Sequence variants of a minibinder against a bacterial peptidase S24/S26 domain protein

The target is a bacterial Peptidase S24/S26A/S26B/S26C domain-containing protein.

Target sequence: MQNYNEILEKLKDILSKELDNKKVFDKDIAQSLNINYDVFRKNKQYNRVPYLEIMQFLAKRNISINWFFFNQLPESLIENTSNYIILKYQKNIIGSAGGGAINYEINPEPLVIDKQLLDYINSSYKYTEVLEVFGESMEPDIKDGSLIFIDKSKKDIDDKNIFLINTKDGLYVKSINVNNDKVILKSNNHTFNDIYLDIDEVDVIGKVCGLLISI

Starting binder sequence: MTQEEKIDLKMLIFLLQNKILLQFIEDNVGEEEKKEIEEIVYENTAIWMARLEEEKRQVREANQ

Predicted starting complex, target first:
Amino acid sequence: MQNYNEILEKLKDILSKELDNKKVFDKDIAQSLNINYDVFRKNKQYNRVPYLEIMQFLAKRNISINWFFFNQLPESLIENTSNYIILKYQKNIIGSAGGGAINYEINPEPLVIDKQLLDYINSSYKYTEVLEVFGESMEPDIKDGSLIFIDKSKKDIDDKNIFLINTKDGLYVKSINVNNDKVILKSNNHTFNDIYLDIDEVDVIGKVCGLLISI
Amino acid sequence: MTQEEKIDLKMLIFLLQNKILLQFIEDNVGEEEKKEIEEIVYENTAIWMARLEEEKRQVREANQ
Repeated sequence: MQNYNEILEKLKDILSKELDNKKVFDKDIAQSLNINYDVFRKNKQYNRVPYLEIMQFLAKRNISINWFFFNQLPESLIENTSNYIILKYQKNIIGSAGGGAINYEINPEPLVIDKQLLDYINSSYKYTEVLEVFGESMEPDIKDGSLIFIDKSKKDIDDKNIFLINTKDGLYVKSINVNNDKVILKSNNHTFNDIYLDIDEVDVIGKVCGLLISI
Repeated sequence: MTQEEKIDLKMLIFLLQNKILLQFIEDNVGEEEKKEIEEIVYENTAIWMARLEEEKRQVREANQ
């Protein structure tokens, strides 16, 4: 988000054009926002952005809120978005990466990401989703609170990779071994027990292709 | 990416930006101000979504 000085400069530019390029002072801005000048000065001093008054100002003039706050016009989005995609992001999901399954309703939010990141982790543009992981069963490899990138087009089980798996007991993020119609869900954290299931009890959702950790 | 897919992406980014704006100001304004800001944002969003849907319709007709 822009700081208040940047917001003030945009307001000045808009008002200057309305006044045939005349110089615009802080009093003119305050008047246009319907704010008492002494209140306006205190707002500026304390970096208190008068969002409501600014929104009303923009609405009266049919000025794009997106242009004003994000410097993006709808017409320019095509050129600025050619390298970006939108992924489903499972924000606020408290999932278990081990042991305890947690059922949740998927309430995905959009996440804008550079296509180059998906190329780097070799994950599908169309079938990648991002989840926030909760739990310690996959430590040290996957820390509690990490974001994982799941490629839902990659469901072939192997012993080298980590998968998102749906079971009757909920969602798991685990390594998988398959032996004679039995499936073993393995935790990287050895303080957690392996889980033994029949192959028809396992629904592989996708492969973990990437990991994002805040430091 | 097709012209239609680019328009769909514009719509999604536009909605995301409005959601981010509303989340950012949630703690910076009073409840009555938040409610009025949300109404302004929703009305502005509706206008721009209608323009993008019309652009999408025109692209579909041009590709027939």

All structures, and the effect of every swap, are inferred from computation rather than measured.

The first mutant swaps binder Leu16 to Ala and Ile40 to Tyr, and is predicted to bind about as well as the starting sequence, which remains the working design. The swaps lie in the binder's first and second helices, respectively. Neither sequence is placed reliably on the target, so no contacts can be compared.

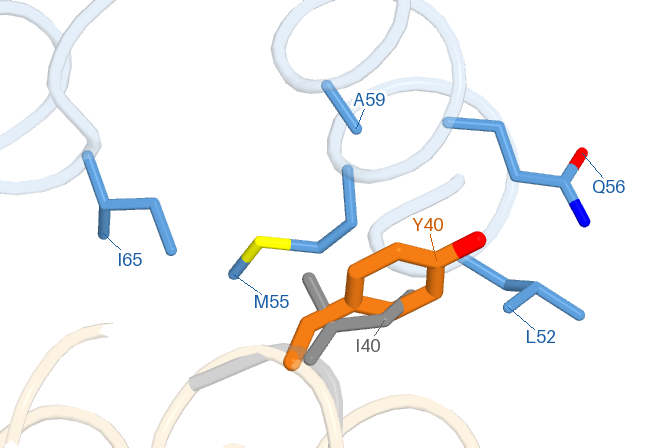
Ile40 to Tyr, with the old side chain in gray, the new one in orange, and target Leu52, Met55, Gln56, Ala59 and Ile65 in blue. Dashes in these pictures mark polar contacts in a single prediction; the text counts only contacts that most of the models share.

As far as predicted binding goes, Trp48 to Gln is neutral. Trading a large aromatic ring for an amide in the second helix leaves the binder's placement uncertain, and the swap is not kept.

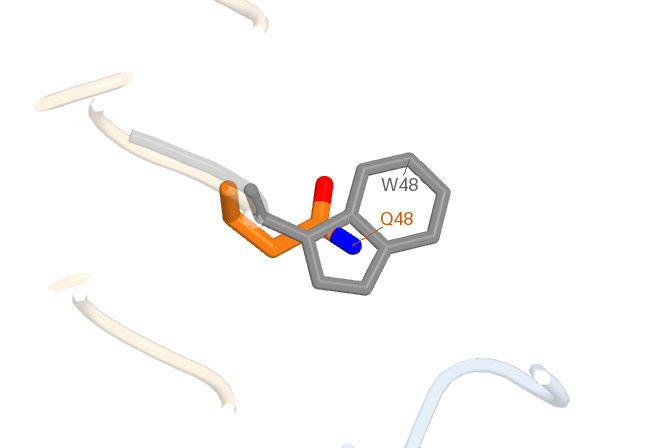
Trp48 to Gln, with no target residue near enough to be drawn.

Against the working design, the Asn44 to Tyr mutant roughly ties on predicted affinity. This second-helix position has no dependable contacts with either side chain, and Asn stays.

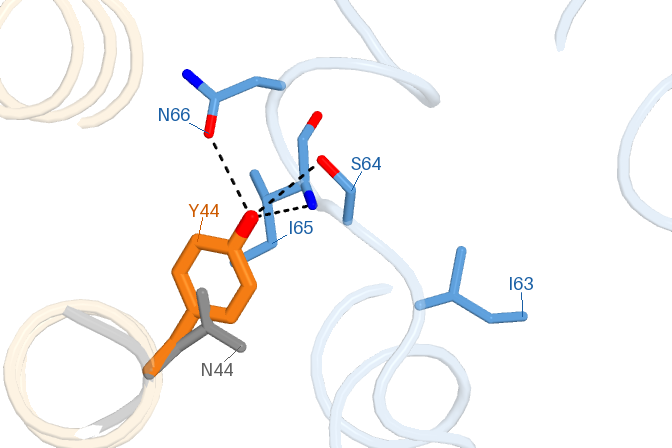
Asn44 to Tyr, with target Ile63, Ser64, Ile65 and Asn66.

For Leu21 to Asp, the computation gives weaker binding. Asp puts a charge in place of a hydrophobic side chain in the first helix and is also a poorer helix former. Either could matter, but no trustworthy complex is available to decide. Leu is retained.

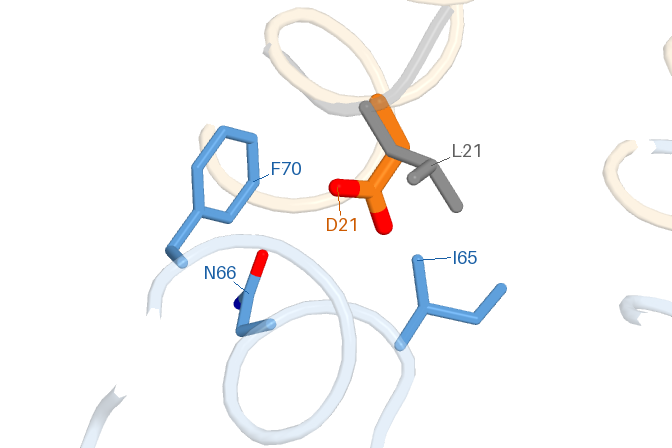
Leu21 to Asp, with target Ile65, Asn66 and Phe70.

The predicted effect of Gln17 to Leu together with Asn44 to Ile is unfavorable for binding. Each helix loses an amide capable of hydrogen bonding. With the binding mode unresolved, contacts cannot explain the loss, and both swaps are dropped.

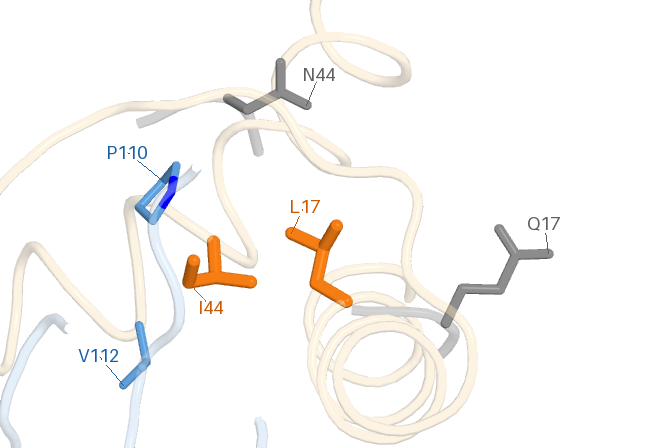
Gln17 to Leu and Asn44 to Ile, with target Pro110 and Val112.

With Lys10 to Arg included, the binder is expected to track the working design closely. The swap preserves a positive charge in the first helix and does not settle where the binder sits. Lys stays.

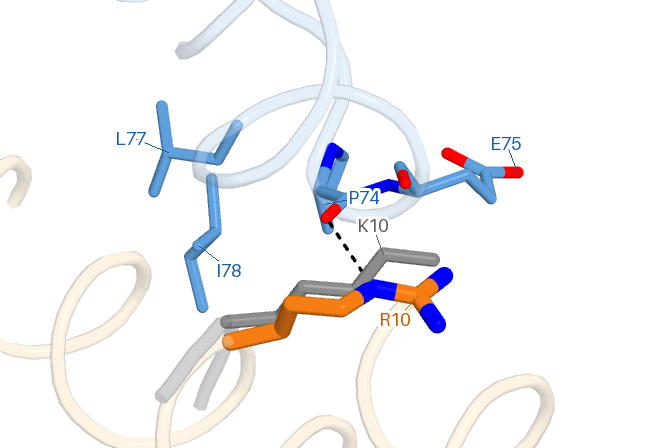
Lys10 to Arg, with target Pro74, Glu75, Leu77 and Ile78.

The mutant combining Lys6 to Ala and Ile25 to Tyr should, by prediction, bind less tightly than the working design. The first helix loses a charge and gains a bulky ring, but neither change is tested alone or has reliable contacts. Neither is carried forward.

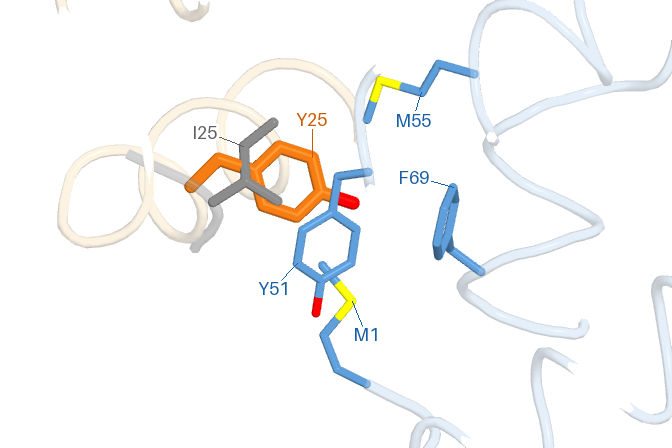
Ile25 to Tyr, with target Met1, Tyr51, Met55 and Phe69.

For modelled binding, Asn18 to Thr is highly beneficial. The binder now takes a well-defined position, in which Thr18 on its first helix hydrogen bonds to target Asn66, itself on a helix. Thr carries its polar group closer to the backbone than Asn does, which may suit the spacing here, although the earlier complex is too uncertain for a direct comparison. This mutant becomes the working design.

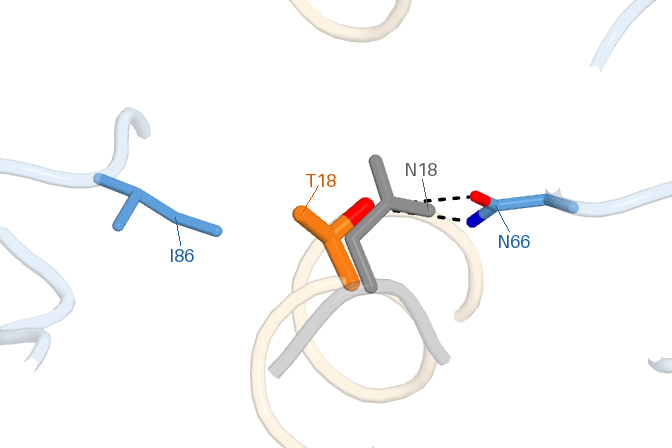
Asn18 to Thr, with target Asn66 and Ile86.

Against that design, the Trp48 to Arg mutant loses on predicted affinity. Trp rests against target loop residues Ile63 and Ser64, whereas Arg keeps only Ser64. The binder shifts, breaking the hydrogen bonds from its Thr18 to target Asn66 and from its Asn44 to the backbone of target Ile63 and Ile65. The cost may therefore come from disturbing these bonds as much as from the local change. Trp is retained.

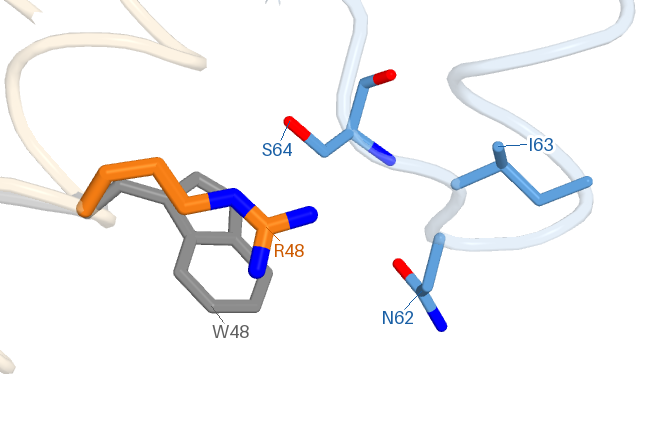
Trp48 to Arg, with target Asn62, Ile63 and Ser64.

For Phe14 to Glu, the computation gives far tighter binding. In the first helix, Phe lies against target Asn66 and hydrogen bonds to it through the backbone. Glu keeps that bond and adds one from its side chain, and a carboxylate is plausibly a better partner for the target's amide than a phenyl ring. The binder also moves, bringing its Val29 onto target Tyr51 and its Val41 onto target Ile65, while its Gln17 gives up a hydrogen bond to target Asn66. Glu14 joins Thr18 in the working design.

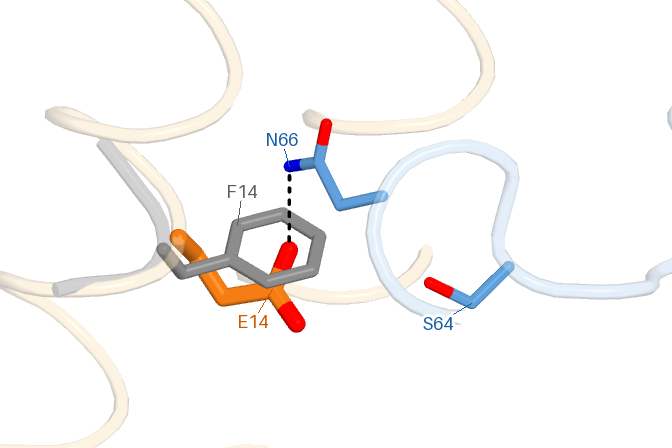
Phe14 to Glu, with target Ser64 and Asn66.

The modelled effect of Lys34 to Glu with Ile37 to Leu is unfavorable for binding. Both lie in the second helix. Position 34 makes no lasting target contact before or after, and Leu37 meets the same target residues as Ile did: Tyr51, Leu52 and Met55. Nearby, target Met55 gains binder Ile25 but loses binder Leu21, and target Tyr51 loses binder Val29. This repacking may outweigh the relief of a close approach between like charges, binder Glu33 and target Glu53. Neither swap can be blamed alone, and both are dropped.

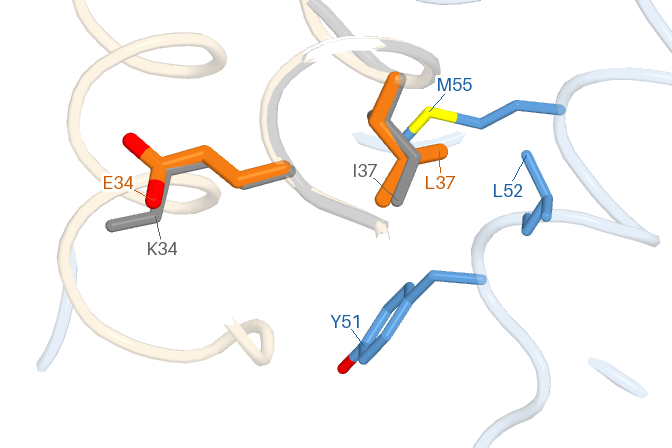
Ile37 to Leu and Lys34 to Glu, with target Tyr51, Leu52 and Met55.

With Asn44 to Tyr included, this time alongside Glu14 and Thr18, the binder is expected to fall far short of the working design. Asn44 hydrogen bonds to the backbone of target Ile63 and Ile65. Tyr bonds instead to target Ser64 and Asn66, and the latter loses its bonds to binder Thr18 and the Glu14 backbone. Binder Val41 also leaves target Met55. A new salt bridge from binder Lys10 to target Glu75 and contact between binder Leu16 and target Val112 do not compensate. The ring seems to disrupt a polar network that was not reliably formed when the same swap was neutral. Asn stays.

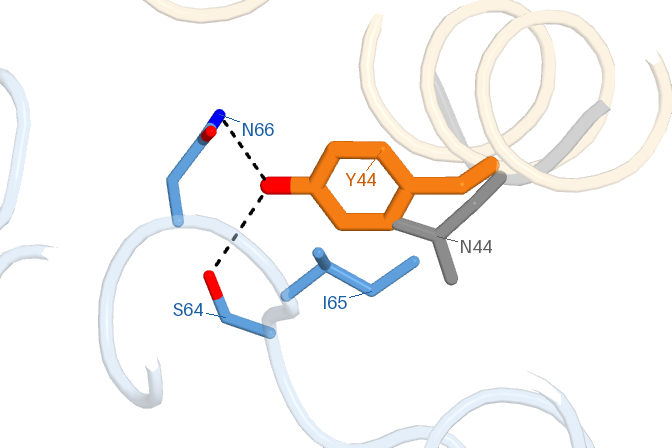
Asn44 to Tyr, with target Ser64, Ile65 and Asn66.

The mutant pairing Glu14 to Tyr with Leu21 to Arg is predicted to bind far less tightly than the working design. It no longer has a well-defined position on the target. One swap removes the carboxylate that bonded to target Asn66, and the other puts a charge where Leu sat among target Met55, Phe69 and Phe70. Either could be damaging, and neither is kept.

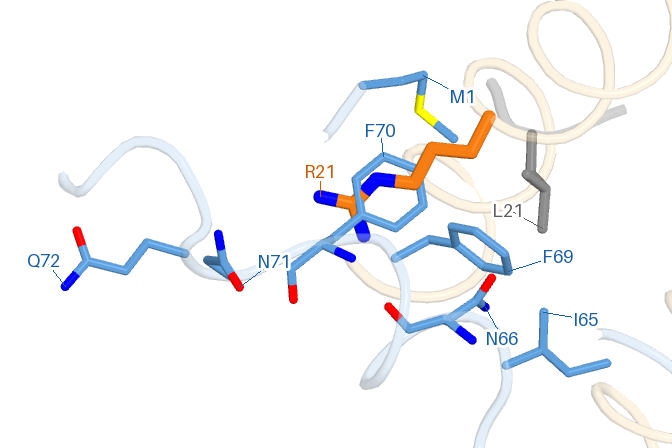
Leu21 to Arg, with nearby target residues including Ile65, Asn66, Phe69 and Phe70.

As far as computed binding goes, Trp48 to Gln is neutral in the current working design. Gln maintains the contact with target Ser64, while binder Leu12 picks up target Ile86 and Pro110. An aromatic ring thus appears dispensable here, and the earlier loss with Arg may reflect its charge, its length or the different sequence around it. The working design is unchanged.

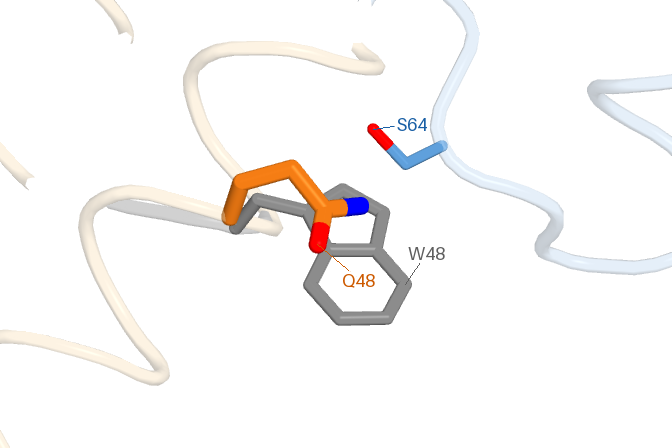
Trp48 to Gln, with target Ser64.

Against the working design, the Leu9 to Ile mutant roughly ties on predicted affinity. Leu, early in the first helix, rests on target Ile78, whereas Ile only grazes target Ile86. The exact packing at this end of the interface seems to matter little, and Leu stays.

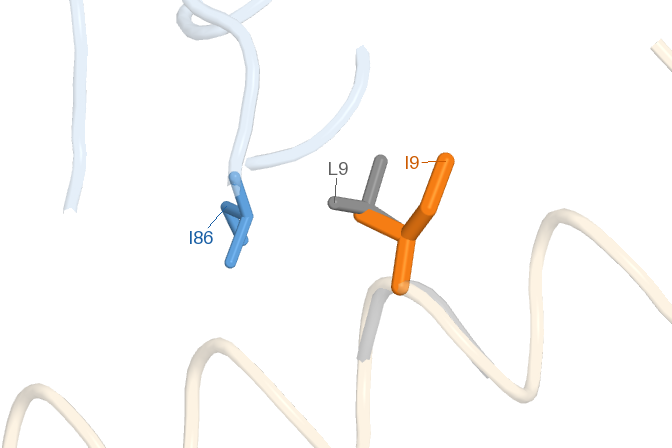
Leu9 to Ile, with target Ile86.

For Ile25 to Met with Lys34 to Tyr, the computation gives tighter binding. Late in the first helix, Ile25 only brushes target Met55, whereas Met settles against target Tyr51, Met55 and Phe69. Binder position 34 still has no persistent target contact, and binder Glu36 loses a hydrogen bond to target Gln56. A longer, flexible side chain filling the hydrophobic patch is a plausible explanation, but no mutant separates the two swaps. Both enter the working design.

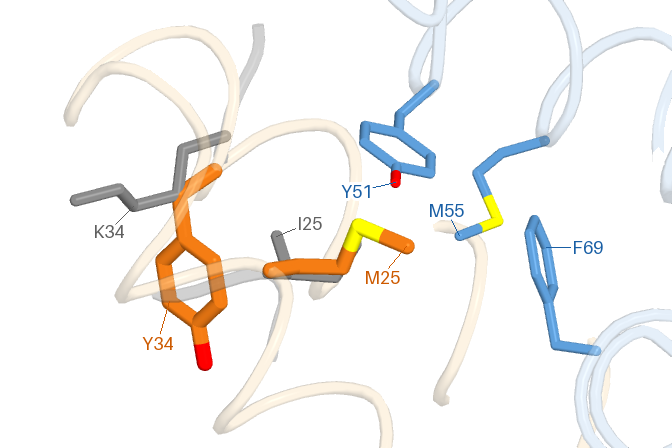
Ile25 to Met and Lys34 to Tyr, with target Tyr51, Met55 and Phe69.

The predicted effect of Gln17 to Met is neutral for binding. Like Gln, Met reaches from the first helix to target Asn66 and Phe70. It also touches target Gln72, and binder Glu14 gains target Pro74. These extra contacts bring no clear advantage, and Gln is retained.

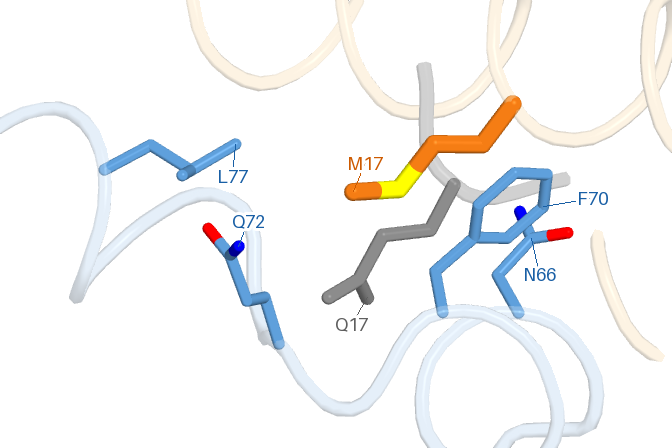
Gln17 to Met, with target Asn66, Phe70, Gln72 and Leu77.

The best design of the series carries Phe14 to Glu, Asn18 to Thr, Ile25 to Met and Lys34 to Tyr. Its interface is modelled with confidence, and it is predicted to bind far better than the starting sequence.

Final binder sequence: MTQEEKIDLKMLIELLQTKILLQFMEDNVGEEEYKEIEEIVYENTAIWMARLEEEKRQVREANQ

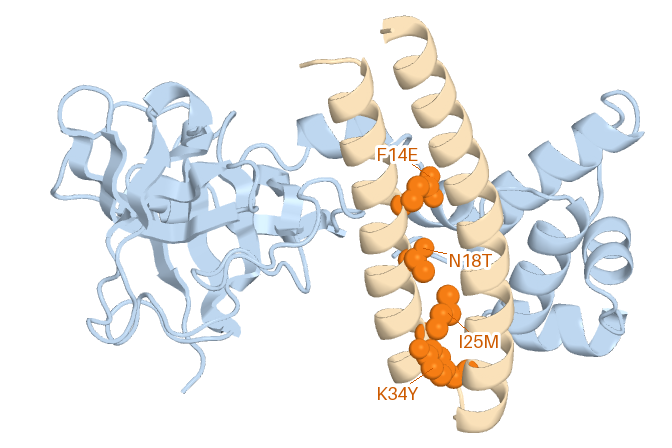
The final complex, with the target in pale blue, the binder in pale orange, and side chains that differ from the start as orange spheres.

The predictions favor a binder that meets target Asn66 and the adjoining backbone with well-fitted polar groups. Thr at binder position 18 and Glu at 14 both hydrogen bond to that asparagine, and each brings a large predicted gain as a single swap. Asn at binder position 44 supplies a compact amide for the backbone of target Ile63 and Ile65.

Beside this polar center, they favor hydrophobic side chains against target Tyr51, Leu52, Met55, Phe69 and Phe70. Binder Leu21, Met25 and Ile37 cover this surface, supported by Ile20, Phe24, Val29, Ile40 and Val41. Toward the other end, binder Ile13 lies on target Pro74, Leu77 and Ile78, and binder Lys10 pairs with target Glu75, although the value of these contacts is not isolated. The binder tolerates Ile at 9, Met at 17 and Gln at 48 without clear benefit.

The predictions argue against Phe at binder position 14, Asn at 18, Arg at 48, and Tyr at 44 once the polar network has formed. They also disfavor charge at 21, tested alone as Asp and in a pair as Arg. Added contacts appear to be a poor trade when they displace the bonds that binder Glu14, Thr18 and Asn44 make to the target.